Engineer: The target is a DUF4352 domain-containing protein from Streptosporangiaceae: MTPTRASTIVILAALAAGCQAAGAPPRSEPAAATTAPPSSAPPSTAPPSTVPPDKVLAAREGTLDGHTFNVEIVQLLRRERFVNLTFTATVTKDGGGLGWQVHNAFSAVPRPDPTVDGVYLVDVKNAKKHLVALDSEGKCVCSRIEALFLKQDQKAVFSATFAAPPADVASVDVHIPNVGTLANVPIS

The starting design is a 64-residue minibinder: VFYEYRPSARELLKMMGNGEDPFPFLLSNREAEEFGFDPDEEPGYKELTYEQFRKYLERLAENE

This is the structural model for those sequences.
Amino acid sequence: MTPTRASTIVILAALAAGCQAAGAPPRSEPAAATTAPPSSAPPSTAPPSTVPPDKVLAAREGTLDGHTFNVEIVQLLRRERFVNLTFTATVTKDGGGLGWQVHNAFSAVPRPDPTVDGVYLVDVKNAKKHLVALDSEGKCVCSRIEALFLKQDQKAVFSATFAAPPADVASVDVHIPNVGTLANVPIS
Amino acid sequence: VFYEYRPSARELLKMMGNGEDPFPFLLSNREAEEFGFDPDEEPGYKELTYEQFRKYLERLAENE
Repeated sequence: MTPTRASTIVILAALAAGCQAAGAPPRSEPAAATTAPPSSAPPSTAPPSTVPPDKVLAAREGTLDGHTFNVEIVQLLRRERFVNLTFTATVTKDGGGLGWQVHNAFSAVPRPDPTVDGVYLVDVKNAKKHLVALDSEGKCVCSRIEALFLKQDQKAVFSATFAAPPADVASVDVHIPNVGTLANVPIS
Repeated sequence: VFYEYRPSARELLKMMGNGEDPFPFLLSNREAEEFGFDPDEEPGYKELTYEQFRKYLERLAENE
């Protein structure tokens, strides 16, 4: 492989054609609306392949069913009057079998259709827990965990949306089931 | 001890402004199917645009 990585620039050309990236199309195929001017075509980002890990705001080990995993908070972003949490979980000790059943880890209650709705924020300043939003059918504004088994060193990414604390609250504690509390996570 | 606050999808929708900034909300491939993504093409999650996130909240609020 050449050390210059000049081929990387050629890969960026696929970005302009959204639909032609790995079969990503130009303007005339399935994602025509996304083939508008480059500013209107957001990258079709598929975690975990294209999202570089940026910062780790906090990290804590979790355990469940003989598996050990590392959770990292990678973003806690305020937009308008709500905040979005993004975190990852990486298997650090595989307990065997088919691997770690991620879908059992982060729900508030073990149910047939698990999610990360057991995660909550703690605004210590105002003595308030912010829970994940749900609709009347119990569907969350958060990642739903499909039947997903992770082996040693495999990673998954999750997201959840909350009502934001008041603007003068610069950090919160993040509570994650089977992990515990990650303290003083900054809101950006 | 601590007061718990859980918004509904309708409450979140009312909180949205007219933002155009990227919003890093992720849906699984299965959940993103309603926006035309292939639920089986690649394991993982799809990042929604702010407008797609608004539409997602609108669909959830219809159940309220």

Where does it sit?

Analyst: Its first strand pairs with target A127 to L131, its second runs by target S159, and its helices cover target F82 and V141 and reach R144. All structures and binding outcomes here are predicted, and none is measured. Each trial mutates the template, the best binder so far.

Engineer: Are P7Y and R30H harmful or helpful to the complex?

Analyst: Very harmful, by prediction. Loop residue P7 rests on target A133 and A163, while R30, in the second helix, forms a salt bridge with target E146. The variant has no reliable pose. Tyrosine may crowd proline's place, but either mutation could be responsible.

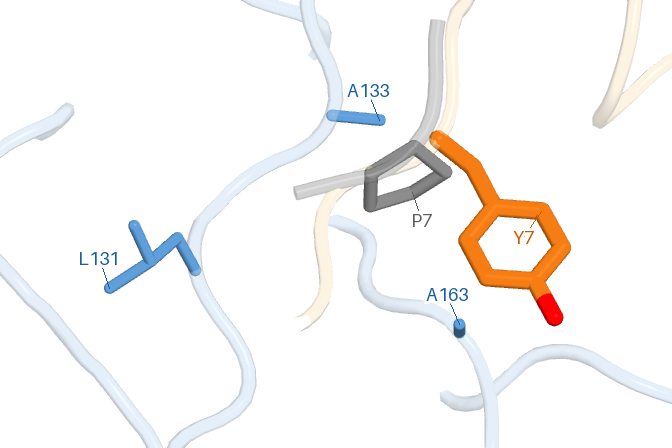
P7Y near target L131, A133 and A163, with the old side chain gray, the new one orange and target residues blue. These views use one predicted model apiece and draw its polar contacts as dashes; the text goes by what most predictions agree on, which may be fewer bonds.

Engineer: Should I expect L12W with L57A to leave binding intact, or change it?

Analyst: Expect a large change for the worse. From the first and third helices, both leucines contact target V141, and L12 also meets target A133. No dependable pose emerges. Tryptophan could overfill this hydrophobic patch, or alanine could leave a gap.

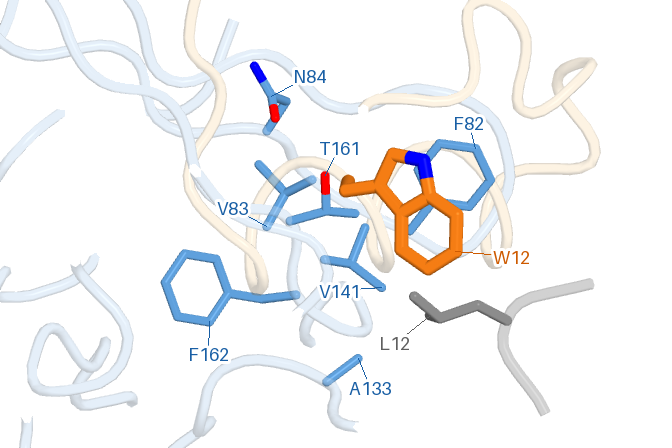
L12W laid onto the earlier pose, near target F82, A133, V141 and T161.

Engineer: Does E42R with T49R represent an improvement?

Analyst: No, a large predicted regression. Loop residue E42 only grazes target A46, and T49, also in a loop, has no lasting contact. The variant's placement is uncertain, and the old contacts don't explain why.

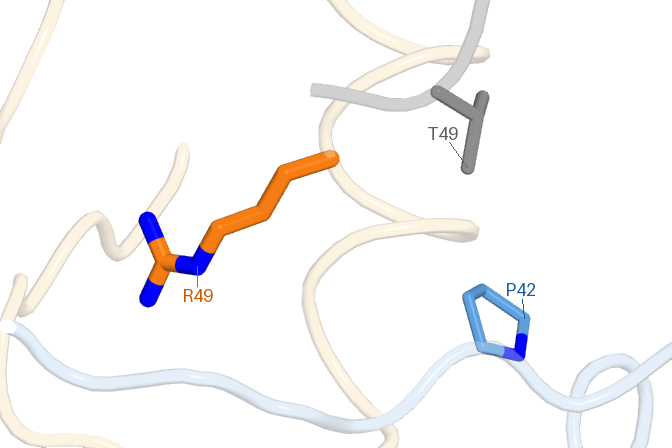
T49R laid onto the earlier pose, near target P42.

Engineer: Do Y3E and E31Q harm or help?

Analyst: They help greatly in the prediction, and both enter the template. In the first strand, E3 gives up tyrosine's contact with target K128 but keeps the backbone hydrogen bonds to target A127 and K129. In the second helix, Q31 trades a salt bridge with target R144 for hydrogen bonds to the backbone of target C142 and R144. An amide can donate hydrogen bonds where a carboxylate cannot, which may matter, though the pair shares the credit.

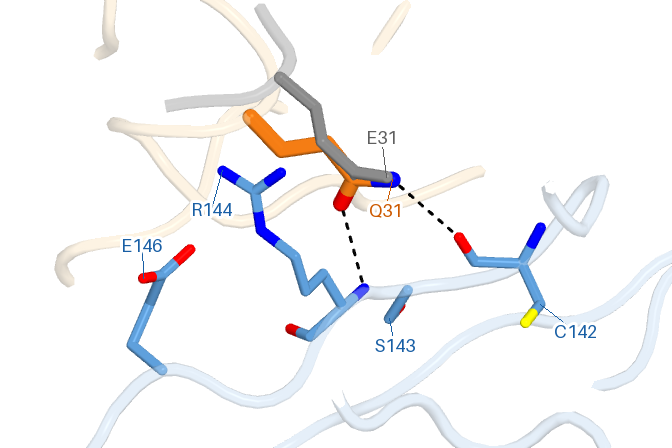
E31Q beside target C142, S143, R144 and E146.

Engineer: Should D21E with L26V leave binding intact?

Analyst: It changes predicted binding for the better, and both are kept. Loop residue 21 goes from touching target R79 to forming a salt bridge, plausibly through glutamate's longer reach. V26 preserves the backbone bonds to target S143 and S159 and the contact with target V157. Valine's branched shape suits this second strand, so either could contribute.

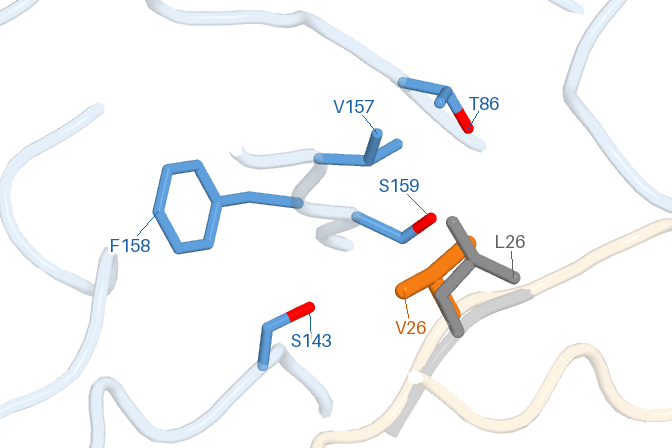
L26V near target S143, V157, F158 and S159.

Engineer: Is G17P with D38E an improvement?

Analyst: No, predicted binding is neither better nor worse, so the template stands. G17 only brushes target E80, whereas proline lies against target R79, E80 and F82. Binder P24 loses its backbone bond to target N84, perhaps offsetting that. Loop position 38 stays clear of the target.

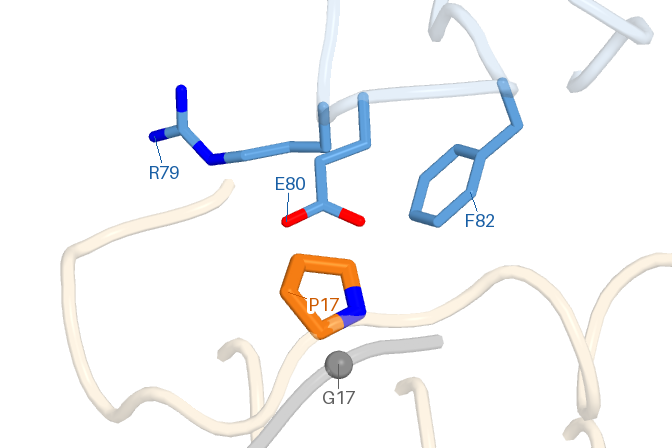
G17P beside target R79, E80 and F82.

Engineer: Are G19K and E20A harmful or helpful?

Analyst: Neither; they are predicted to be roughly neutral. These loop positions make no lasting target contact before or after, which probably explains why the shift in charge matters little.

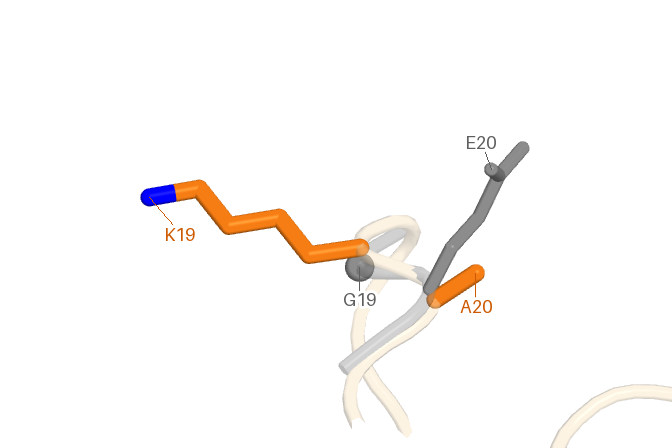
G19K and E20A, with no target residue close enough to draw.

Engineer: Should I expect Y5E with E47Q to change binding?

Analyst: Expect it to stay intact. E5 retains the first strand's backbone bonds to target K129 and L131 and adds a salt bridge to target K128. In the third strand, Q47 loses a faint contact with target S49 and T50. Backbone pairing seems more important at position 5 than the aromatic ring.

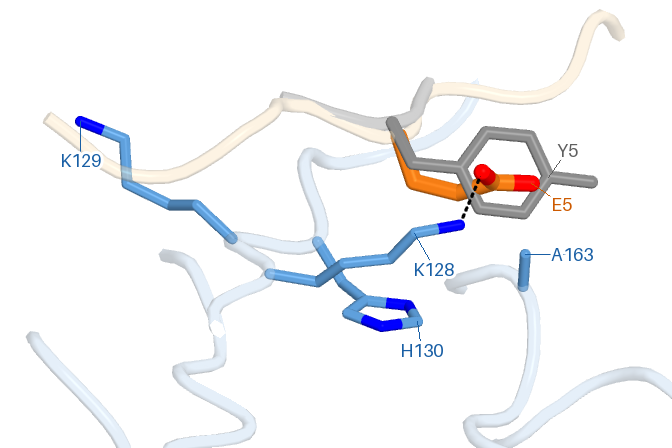
Y5E near target K128, K129, H130 and A163.

Engineer: Does E34P with Y50W improve binding?

Analyst: No, it is a predicted regression. P34 loses the salt bridge to target R144, and proline, lacking a backbone NH, may disturb the second helix. In the third helix, Y50 skims target E80 and F82, while W50 presses against target R79 and F82. That added contact doesn't rescue the pair.

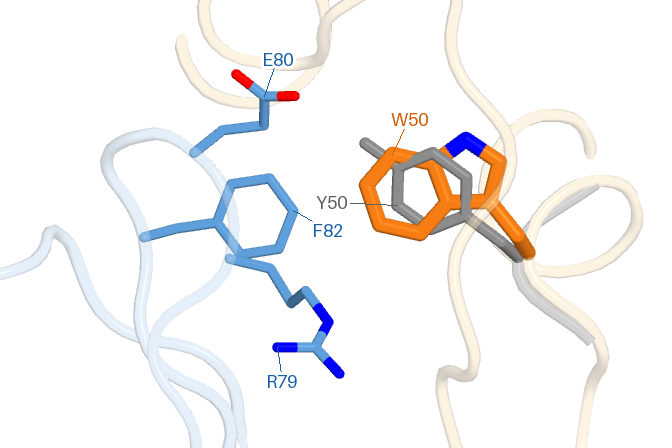
Y50W beside target R79, E80 and F82.

Engineer: Would P22D and Q31D harm or help?

Analyst: The prediction shows great harm. Loop position 22 loses its backbone bond to target R79. D31 forms a salt bridge with target R144 but gives up the bonds to the backbone of target C142 and R144. Binder E34 loses its own bridge to that arginine, so the two acids may compete.

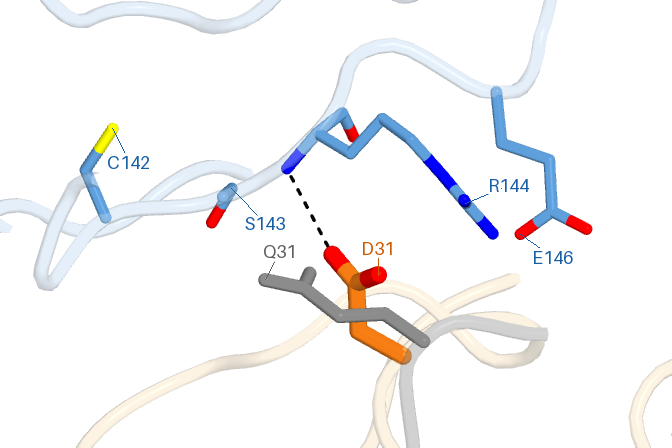
Q31D near target C142, S143, R144 and E146.

Engineer: Do you expect E3D with F23N to leave binding intact?

Analyst: Yes, about the same. D3 keeps the strand pairing without the salt bridge that E3 makes to target K128 in this template. Loop residue F23 covers target L77, R79, F82 and N84; asparagine still touches R79 and hydrogen bonds to N84. That polar contact may compensate for the ring.

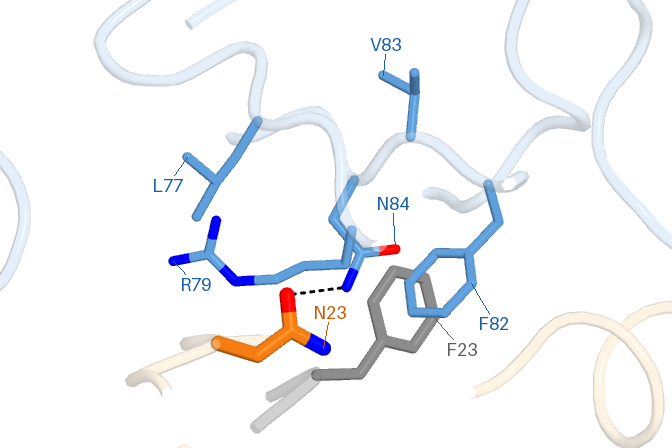
F23N near target L77, R79, F82 and N84.

Engineer: Is Q31D with E47L an improvement?

Analyst: No, predicted binding worsens. L47 settles against target T50 and V51, where glutamate hardly reaches the target. D31 again exchanges its bonds to the target backbone for a bridge to target R144. Both Q31D variants decline, which suggests the amide matters, although neither isolates it.

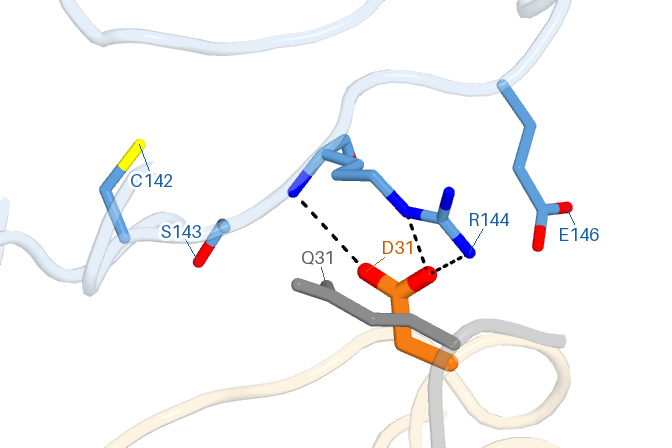
Q31D beside target C142, S143 and R144.

Engineer: Are P24S and P39V harmful or helpful?

Analyst: Helpful, in the prediction, and both join the template. P24 contacts target Q75 and makes a backbone bond to target N84; serine only grazes them. Loop position 39 stays out of contact. Nearby, binder G17 and E20 gain backbone bonds to target E80 and R79 respectively, while binder E21 loses its salt bridge. Removing proline may let the loop resettle, but the cause is uncertain.

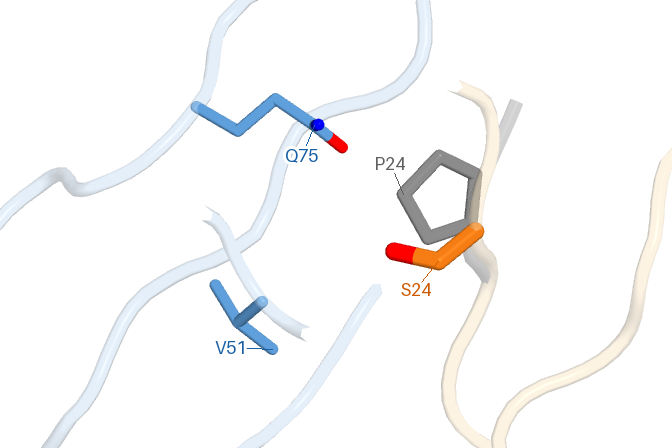
P24S near target V51 and Q75, with the old binder laid onto the new pose.

Engineer: Should I expect F25Y with R30G to alter binding?

Analyst: Expect it to stay intact. In the second strand, F25 sits among target N84, V141, C142, S159 and A160. Tyrosine keeps much of that and adds hydrogen bonds to target V141 and T161, with no net gain for the pair. G30 replaces arginine's contact with target E146 with a backbone bond, so that side chain looks dispensable.

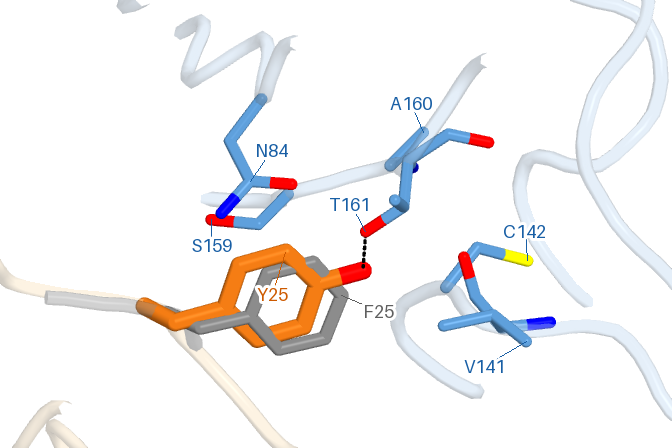
F25Y among target N84, V141, C142, S159, A160 and T161.

Engineer: Does R6Y with N63Y represent an improvement?

Analyst: No, a predicted regression. Just after the first strand, Y6 still contacts target L131 and L134 but lacks arginine's hydrogen bond to the backbone of target V132. At the third helix's end, Y63 loses asparagine's bond to target D135. Either missing polar link could explain the decline.

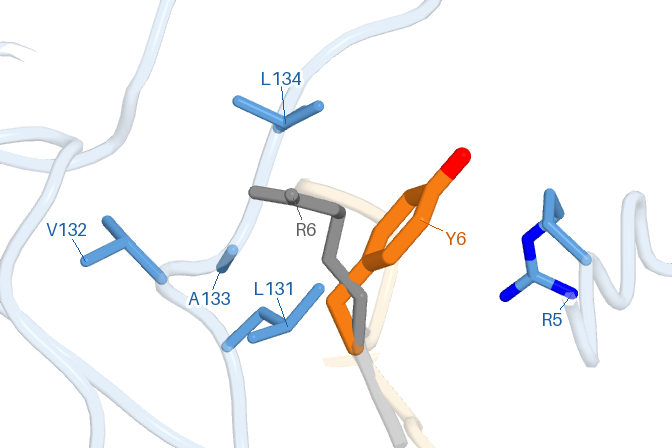
R6Y beside target L131, V132, A133 and L134.

Engineer: Do E42R and E47I harm or help?

Analyst: Neither, as modelled. Position 42 has no lasting contact either way. E47 hydrogen bonds to target S49 and T50 in this template, and isoleucine merely brushes target T50 and V51, so those bonds appear expendable. Tolerance of R42 casts suspicion on T49R in the earlier pair, though the template differs.

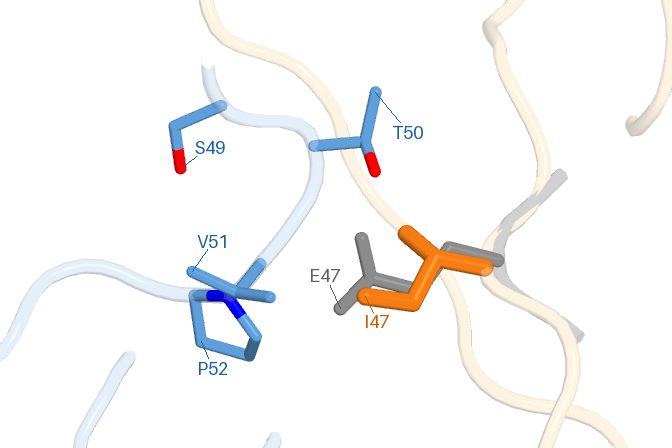
E47I near target S49, T50, V51 and P52.

Engineer: Should V26A with L57S leave binding intact?

Analyst: Yes, it is predicted to hold. A26 keeps the backbone bonds to target S143 and S159 and still touches target V157 and F158. S57 largely withdraws from target V141. Since a small residue is tolerated there, L12W becomes the likelier cause of the earlier loss with L57A.

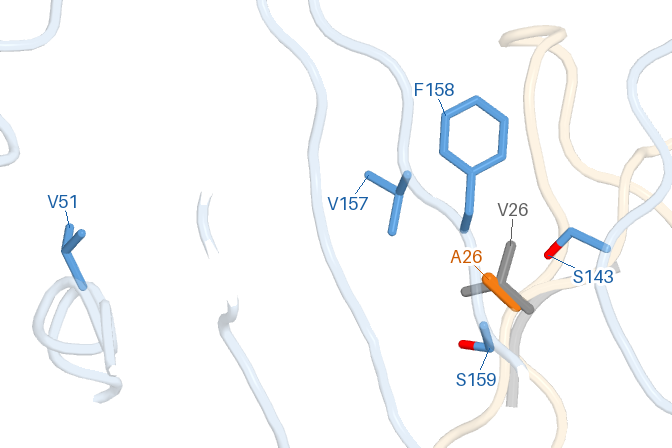
V26A near target S143, V157, F158 and S159.

Engineer: Is R30L with P43R an improvement?

Analyst: No, predicted binding is about level. Leucine lies against target E146 as arginine does, and loop position 43 stays off the target. With both glycine and leucine accepted at 30, P7Y looks the likelier problem in the first trial.

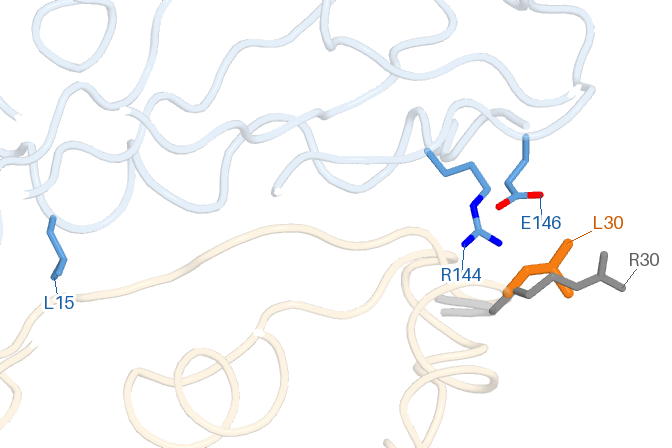
R30L near target R144 and E146.

Engineer: Which design is best overall?

Analyst: The template carrying Y3E, D21E, P24S, L26V, E31Q and P39V. It has a confidently modelled interface and is predicted to bind far better than the start: VFEEYRPSARELLKMMGNGEEPFSFVLSNRQAEEFGFDVDEEPGYKELTYEQFRKYLERLAENE

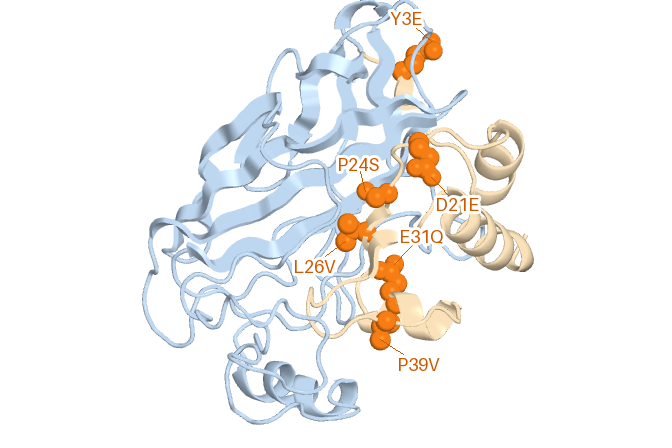
The final complex, with the target pale blue, the binder pale orange and side chains that differ from the start as orange spheres.

Engineer: What does this target want from a binder?

Analyst: The predictions favor backbone pairing from binder positions 3 and 5 to target A127, K129 and L131, and from 26 to target S143 and S159, with latitude in those side chains. They favor a hydrophobic center, with binder P7 on target A133, and L12, F53 and an aromatic residue at 25 around target V141.

Around it, they favor polar partners: binder Q31 for the backbone of target C142 and R144, E34 for the R144 side chain, R6 for the backbone of target V132, and N63 for target D135. The binder loop spanning 17 to 22 is best kept within backbone bonding reach of target R79 and E80.

They argue against bulky rings at 7 and 12, aspartate at 22 or 31, proline at 34 with tryptophan at 50, tyrosines at 6 and 63, and possibly arginine at 49. All these mutations come in pairs, so individual blame remains an inference, and an extra contact or salt bridge is no guarantee of better predicted binding.